# Fitting an antibody to a bacterial nucleotidyl transferase domain

An arginine on the target's N-terminal helix sat where the two chains of the starting antibody met, hydrogen bonded to the backbone of both. From there, the site stretched across the end of a second helix and into the loop beyond. The target was a bacterial polymerase nucleotidyl transferase domain-containing protein, possibly just one domain of it, and the binder was an antibody Fv.

Target sequence: MADDAVIKRLKAMNHQLNKDFGVSKIGIFGSYARGNYDKDSDLDVLIEFDRPVNLFEFSRLKTFLTNQLGIQVDLVTPGALKPLIKDKILKSVSYI

Starting design: VH: QVQLQESGPGLVKPSQTLSLTCTVSAYSSIRHTYWNWIRQHPGKGLEWIGYIIVNEITTYNPSLKSRVTISRDTSKNQFSLKLSSVTAADTAVYYCARSDILRELESWGQGTTLTVSS VL: DIQMTQSPSSLSASVGDRVTITCRASQNIYEFLAWYQQKPGKVPKPLIYSDGSRQSGVPSRFSGSGSGTDFTLTISSLQPEDVATYFCHQTYNPKTTFGAGTKLELK

A model of the two together, with the target as the first chain:
């Protein structure tokens, strides 16, 4: 089960994420989405953009989300997923 | 329950750097948190100073940002406040506090009075 | 920067009175506001969380309401032990801010 506080934060910043970072879709997967995380678990975030984003902008978004959530964020795009695990992740992701 | 305790000198001269330390007693299953400093001037309200989180990411009150440094020593379960170039206006009770992802200040230290006197 | 305007700055009320304290944010903070109680000579303590839930041990006469920019703390029937200063705290922006506080006294 997903952490309700994480979802609340992400929903409240949807407009800012699109405007400032070009985010078109955002979701949570992995241990936080399943509810079996520990104190040192990173937050796995699946993200899609509606415009081209370079590595600097991607890193800036990662830092921004980490500060907003107080949890180390691991950002992933669908294109970075290996084909075999991509379908599994996309079926289990909790979109905001 | 997380427990926090402030320590510091009590008295600091004008123009010096105020240095405070918060010692954290924590249970093993602590989720990611914000480690905050807050102050309260005599007879006044609360002023948030800043916090530190994972990877040493800090955020500071804009009115204090040029004078504030918050740092963490994870080997000692401590985080610290340094406030440079102090004046009498910095006299206050200083609190450390823990907040969660909603940034709600759920655990507070007892507070320590810091006086800036010439 | 999000400014929190808390009113009144002080008030006196009698036991049994309904007390209302308000906070107004300078911009939309959604539901991200919490209330704290500071009794004389004590450290502040959480009172009402942003989801409207009360901290453990807080009596049901305390309630919080509002969203967006306007928020209210209500004490339905004032008791002597409610003498304190009350603060609102916006937590929407990482640079969090407090209201100036409301000092509540008995008549």
């Amino acid at each position: 089960m997903a952490d309700d506080a994480v979802i609340k934060r992400l929903k409240a910043m949807n407009h800012q994420l699109n405007k400032d970072f070009g985010v078109s879709k955002i979701g949570i997967f992995g241990s936080y989405a399943r509810g079996n995380y520990d104190k040192d678990s990173d937050l796995d975030v699946l993200i899609e953009f509606d415009r081209p984003v370079n590595l600097f902008e991607f890193s800036r978004l990662k830092t921004f989300l980490t500060n907003q959530l107080g949890i180390q964020v691991d950002l992933v795009t669908p294109g970075a997923l290996k084909p075999l695990i991509k379908d599994k992740i996309l079926k289990s992701v909790s979109y905001i | 329950q997380v427990q926090l305790q402030e320590s510091g000198p009590g008295l600091v001269k004008p123009s010096q750097t105020l240095s405070l330390t918060c010692t954290v007693s924590a249970y093993s299953s602590i989720r990611h948190t914000y480690w905050n400093w807050i102050r309260q001037h005599p007879g006044k309200g609360l002023e948030w100073i800043g916090y530190i989180i994972v990877n040493e990411i800090t955020t500071y009150n804009p009115s204090l940002k040029s004078r504030v440094t918050i740092s963490r020593d994870t080997s000692k379960n401590q985080f610290s406040l340094k406030l440079s170039s102090v004046t009498a206006a910095d006299t206050a009770v200083y609190y450390c506090a823990r907040s969660d992802i909603l940034r709600e200040l759920e655990s507070w230290g007892q507070g320590t009075t810091l006086t800036v006197s010439s | 920067d999000i400014q929190m305007t808390q009113s009144p700055s002080s008030l006196s009320a009698s036991v049994g009175d309904r007390v209302t304290i308000t906070c107004r944010a300078s911009q939309n903070i959604y539901e991200f506001l919490a209330w704290y109680q500071q009794k004389p000579g004590k450290v502040p303590k959480p009172l009402i969380y942003s989801d409207g839930s009360r901290q453990s041990g807080v009596p049901s006469r305390f309630s919080g309401s509002g969203s967006g920019t306007d928020f209210t703390l209500t004490i339905s029937s004032l008791q002597p032990e409610d003498v304190a200063t009350y603060f609102c705290h916006q937590t929407y922006n990482p640079k969090t801010t407090f209201g100036a506080g409301t000092k509540l006294e008995l008549k």

All structures and effects described here were computed, with each outcome resting on a prediction of the interface rather than a measurement. Antibody residues carry H: or L: for the heavy or light chain, and target residues, such as that arginine, R9, have no prefix. Numbering is sequential along each chain. Each round made its substitutions in the parent, the best design up to that point.

## The heavy-chain loops around I71

Round 1 introduced H:I30D/H:V54S, and the variant ranked worse. H:I30 had only grazed K39, while H:V54 lay lightly against T66, I71 and Q72. Both substitutions replaced a hydrophobic side chain with a polar one. The variant could not be placed reliably on the target, and such faint original contacts did little to explain why.

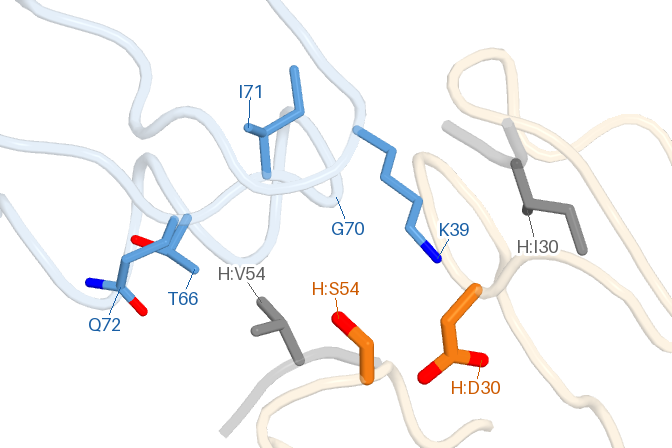
H:I30D/H:V54S near K39, T66, I71 and Q72, with old side chains in gray, new ones in orange and target residues in blue. Throughout, dashed lines are the polar contacts of just the one model drawn; the description keeps to bonds found in a majority of the models.

In round 2, H:S29D/H:I57N/H:I101V sharply decreased predicted affinity, leaving the binding mode uncertain. H:S29 had been marginal, but H:I57 had rested on T66 and N67, and H:I101 on V6 and L69. Making one isoleucine polar and shortening the other plausibly weakened two hydrophobic contacts at once.

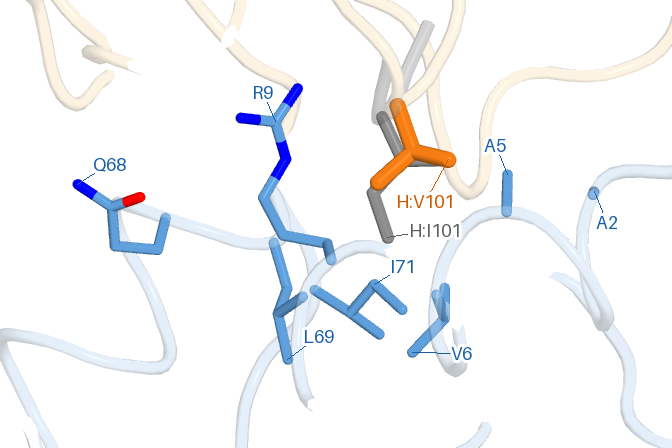
H:I101V among A2, A5, V6, R9, L69 and I71.

H:S29D/H:H32F/L:P94T, in round 3, was predicted to be beneficial and became the parent. H:H32 had touched I71 and hydrogen bonded to the K39 backbone. Phenylalanine gave up that bond but nestled among A2, V6, Y32 and I71, while its backbone bonded to that of G70. Nearby, H:R31 gained contact with I71, and H:Y34 a bond to the L69 backbone.

H:D29 still only brushed K39, and L:T94 leaned on Q68 as the proline had. A nonpolar ring in a largely hydrophobic patch was therefore the likeliest source of the gain, although it was not tested alone.

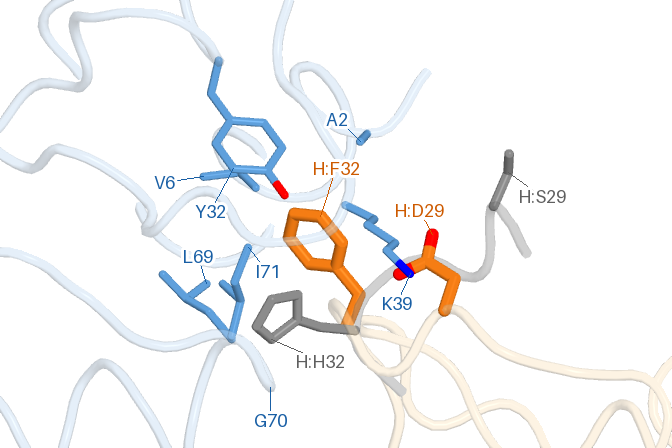
H:H32F and H:S29D with A2, V6, Y32, K39, G70 and I71.

## The polar surface from K8 to Q68

Round 4 tried L:E31D/L:T94N, which was predicted to be neutral, so the parent stayed. The aspartate formed a salt bridge with K8, which the glutamate had hardly reached, and the asparagine replaced packing against Q68 with a hydrogen bond. Elsewhere, H:R31 lost a bond to Y32. New polar contacts may bring little net gain when they must compete with water.

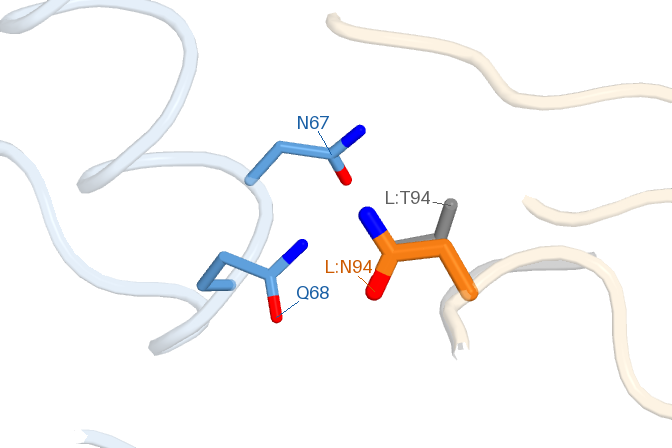
L:T94N beside N67 and Q68.

With H:Y34Q/H:R103E, the round 5 variant was expected to be a much weaker binder, and it had no dependable modelled structure on the target. H:Y34 had lain against L69 and G70 and hydrogen bonded to the backbone from N67 to G70, where a helix ends. H:R103 had bonded to the Q68 backbone despite sitting near the like charge of R9. Glutamate might seem a better neighbor for R9, but it cannot donate a bond to a backbone carbonyl, and any electrostatic benefit failed to rescue the pair.

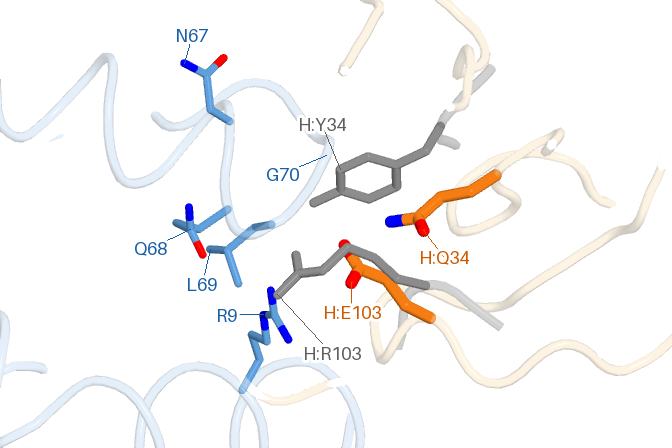
H:Y34Q/H:R103E with R9, N67, Q68, L69 and G70.

## Aromatic contacts on the two helices

Round 6 combined H:F32I/H:Y51L/H:L102V and ranked far worse. The parent's H:F32 had filled the patch around V6 and I71, H:Y51 had both touched and hydrogen bonded to N67, and H:L102 had bonded to R9 through its backbone. No trustworthy complex emerged. Losing two rings and a hydroxyl was a plausible cause, though the individual effects could not be separated.

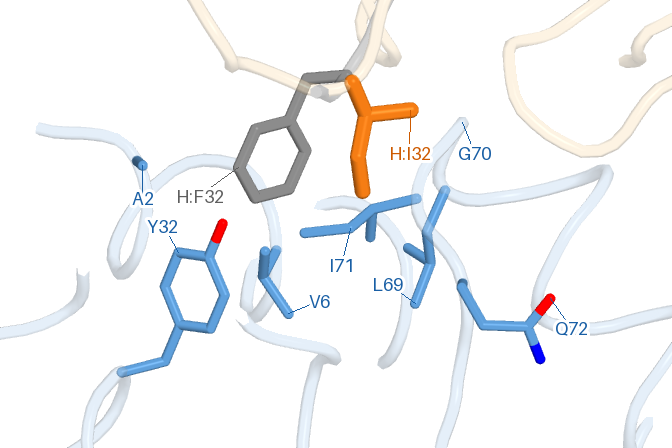
H:F32I, laid onto the parent's pose, near A2, V6, Y32 and I71.

Predicted affinity fell steeply in round 7 with H:I30A/L:F32L, and the antibody's position was again unresolved. H:I30 had no persistent target contact, whereas L:F32 had spread across K8, R9 and A12. A flat ring suits the long side chains of lysine and arginine, so its loss was the more obvious suspect. An indirect role for H:I30 in shaping its loop remained possible.

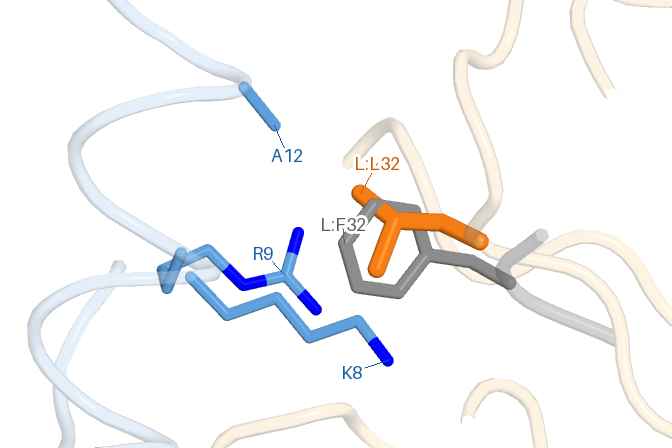
L:F32L against K8, R9 and A12.

Round 8 brought H:Y34D/H:R103V, predicted to be strongly deleterious, with no convincing placement on the target. Aspartate would put a short, negative side chain near the carbonyls at the helix end, and valine could not replace the arginine's bond to Q68. As in round 5, removing the positive charge near R9 was not enough when the tyrosine went too.

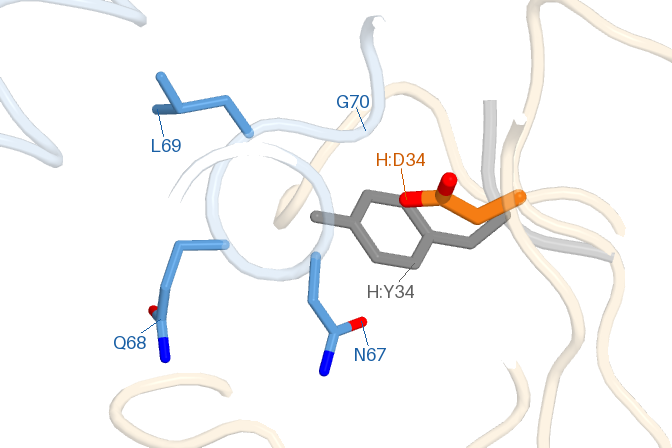
H:Y34D, laid onto the parent's pose, beside N67, Q68, L69 and G70.

## The first loop of each chain

In round 9, H:R31P/L:Y30Q/L:F32V ranked worse. H:R31 had reached along Y37, D38, K39 and I71, hydrogen bonding to Y32 and to the backbone of D38 and K39. Proline kept only the I71 contact. Residue L:30 stayed at the fringe of A12, while L:V32 merely skimmed R9, where the phenylalanine had covered K8, R9 and A12. Both chains had thus given up contacts.

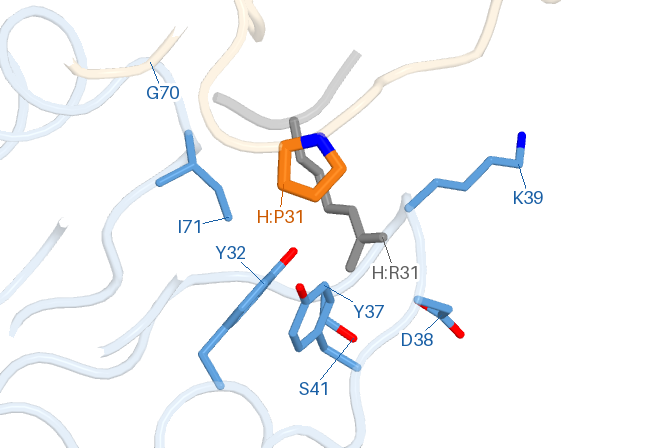
H:R31P with Y32, Y37, D38, K39 and I71.

H:R31P/L:Y30N increased predicted affinity in round 10, and both substitutions were carried forward. Proline again shed the arginine's hydrogen bonds, this time resting against K39, and L:N30 was as peripheral to A12 as the tyrosine had been. The contacts did not explain the gain, though proline may have stiffened the loop. Since H:R31P appeared in both rounds, the round 9 loss more likely came from the light chain, particularly L:F32V.

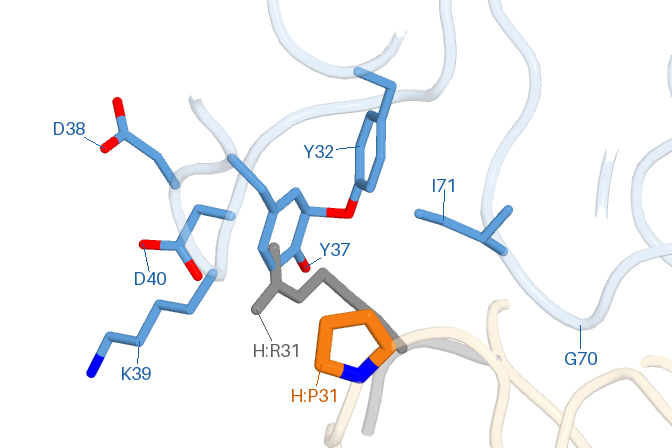
H:R31P beside Y32, D38, K39 and I71.

## Around N67 and R9

The round 11 variant, H:T59V/L:F32L/L:Y92F, was expected to bind far more weakly. Valine matches threonine in shape but lacks its hydroxyl, and the bond from H:59 to N67 disappeared. L:L32 made only glancing contact with K8, R9 and A12. L:F92 kept its backbone bond to R9 and added contact with A12. Despite a few gains elsewhere, H:F32 and H:T33 lost their backbone bonds to G70, and H:Y34 its bond to N67, suggesting a poorer fit at the helix end.

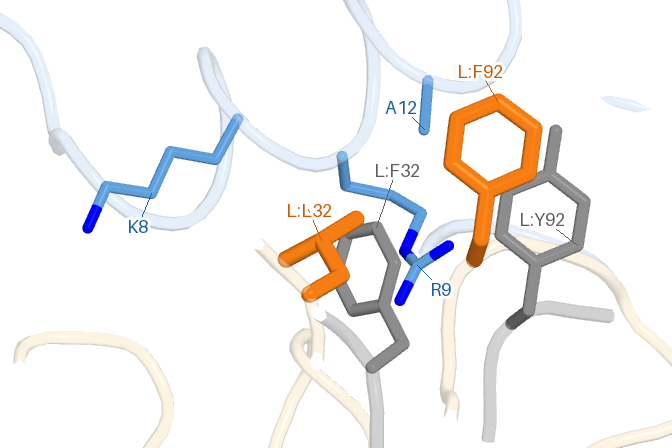
L:F32L and L:Y92F facing K8, R9 and A12.

Round 12, H:I53V/H:I101V/L:Y92F, ranked far worse and yielded no reliable arrangement of the complex. H:I53 had sat against T66 and N67, and H:I101 against A5, V6, R9 and L69. L:Y92 had bonded to R9 through its backbone, which phenylalanine could also do. The shortened isoleucines were thus the likelier cause, since even one missing carbon can loosen a close fit.

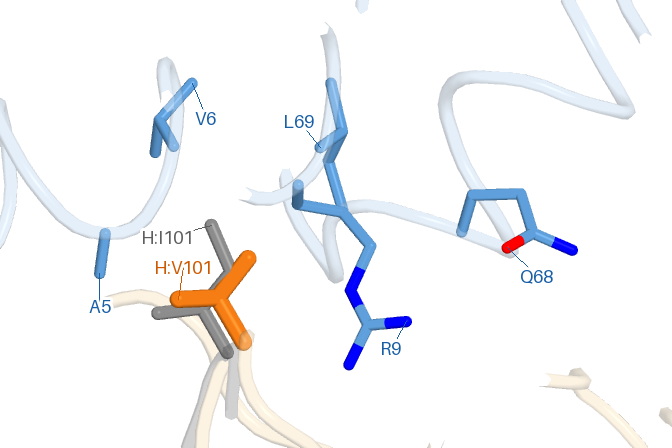
H:I101V with A5, V6, R9 and L69.

## From Q72 back across the helices

H:V54Y/H:N55T was predicted to be beneficial in round 13 and became the new parent. Tyrosine kept the valine's contact with I71 and added a hydrogen bond to the Q72 backbone. Threonine traded the asparagine's bond to Q72 for packing against T66 and Q72. Around them, H:I53 shifted from N67 to G70 and H:R103 gained a bond to the Q68 side chain, while the H:T33 bond to G70 and the H:Y34 packing against L69 were lost. Together, the pair seemed to cover this edge better while retaining a polar anchor.

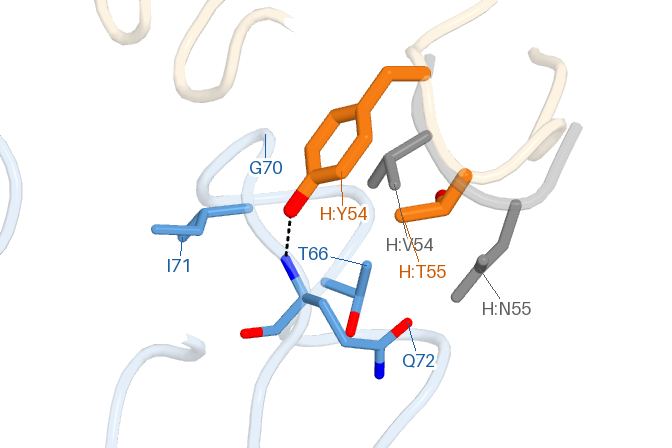
H:V54Y/H:N55T alongside T66, G70, I71 and Q72.

In round 14, H:I101V/L:F32L decreased predicted affinity. Valine preserved the backbone bond to R9 and the packing against A5, R9 and L69, but no longer reached V6. Leucine only brushed R9 and A12. H:L102 picked up K8 and L:Y92 picked up A12, but these apparently could not offset the thinner coverage of the helix and the lost contact between H:T55 and Q72.

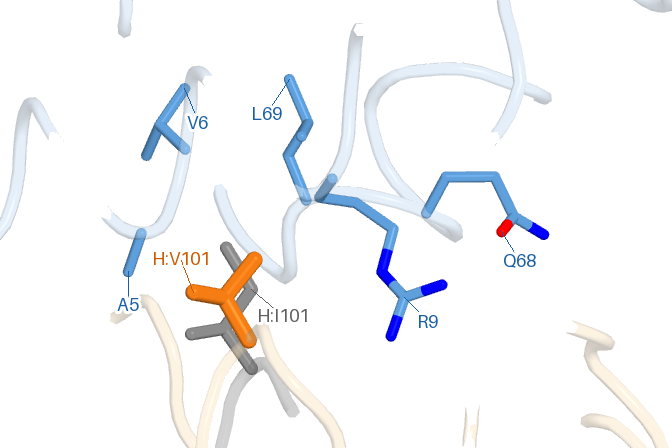
H:I101V near A5, V6, R9 and L69.

Round 15 paired H:Y34F/L:F32L and was predicted to be deleterious. H:F34 lay against Q68, L69 and G70, but without a hydroxyl it lost the tyrosine's bonds to the backbone of N67, Q68 and G70. L:L32 again made scant contact, and H:T55 slipped off T66 and Q72. The missing hydroxyl may have mattered, but its cost could not be separated from that of the light-chain ring.

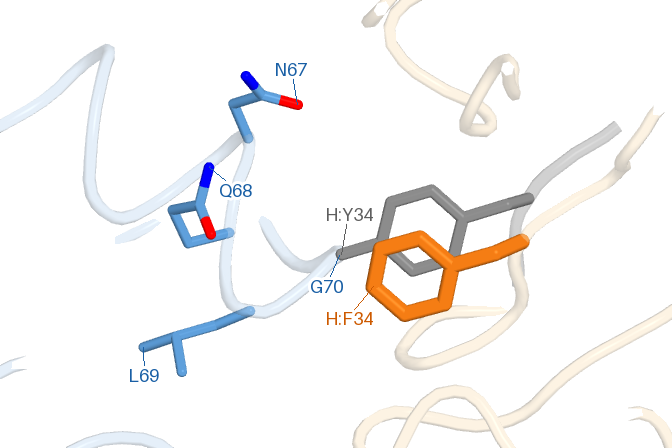
H:Y34F against N67, Q68, L69 and G70.

## What the target wants from a binder

The best design came from round 13 and carried H:S29D/H:R31P/H:H32F/H:V54Y/H:N55T/L:Y30N/L:P94T. It ranked far better than the start, with a confidently predicted interface.

Final design: VH: QVQLQESGPGLVKPSQTLSLTCTVSAYSDIPFTYWNWIRQHPGKGLEWIGYIIYTEITTYNPSLKSRVTISRDTSKNQFSLKLSSVTAADTAVYYCARSDILRELESWGQGTTLTVSS VL: DIQMTQSPSSLSASVGDRVTITCRASQNINEFLAWYQQKPGKVPKPLIYSDGSRQSGVPSRFSGSGSGTDFTLTISSLQPEDVATYFCHQTYNTKTTFGAGTKLELK

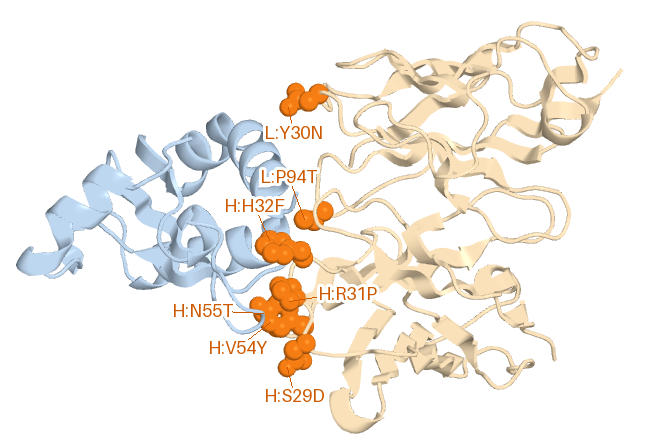
The final complex, with the target in pale blue, the antibody in pale orange and side chains that differ from the start as orange spheres.

Because substitutions came in groups, the preferences at individual positions remain inferences. On the N-terminal helix, the predictions favored phenylalanine at H:32 for the patch formed by A2, V6, Y32 and I71, isoleucine at H:101 to span V6 and L69, and phenylalanine at L:32 across K8, R9 and A12. R9 itself was held by backbone groups from H:I101, H:L102, L:T91 and L:Y92.

At the end of the second helix, they favored hydrogen-bond donors: H:Y34 for the exposed backbone, H:Y51 and H:T59 for N67, and H:R103 for Q68. H:I53 and H:I57 supplied hydrophobic cover over T66, with H:Y54 and H:T55 extending the interface to I71 and Q72. The rim was more permissive, accepting proline at H:31 and small polar residues at H:29, L:30 and L:94.

The predictions argued against shrinking the central rings and isoleucines, or removing the donors around N67 and Q68. Every variant that replaced L:F32 or H:Y34, or shortened H:I101, ranked worse than its parent, and neither a new salt bridge to K8 nor removing the like charge near R9 improved the ranking in the combinations tried.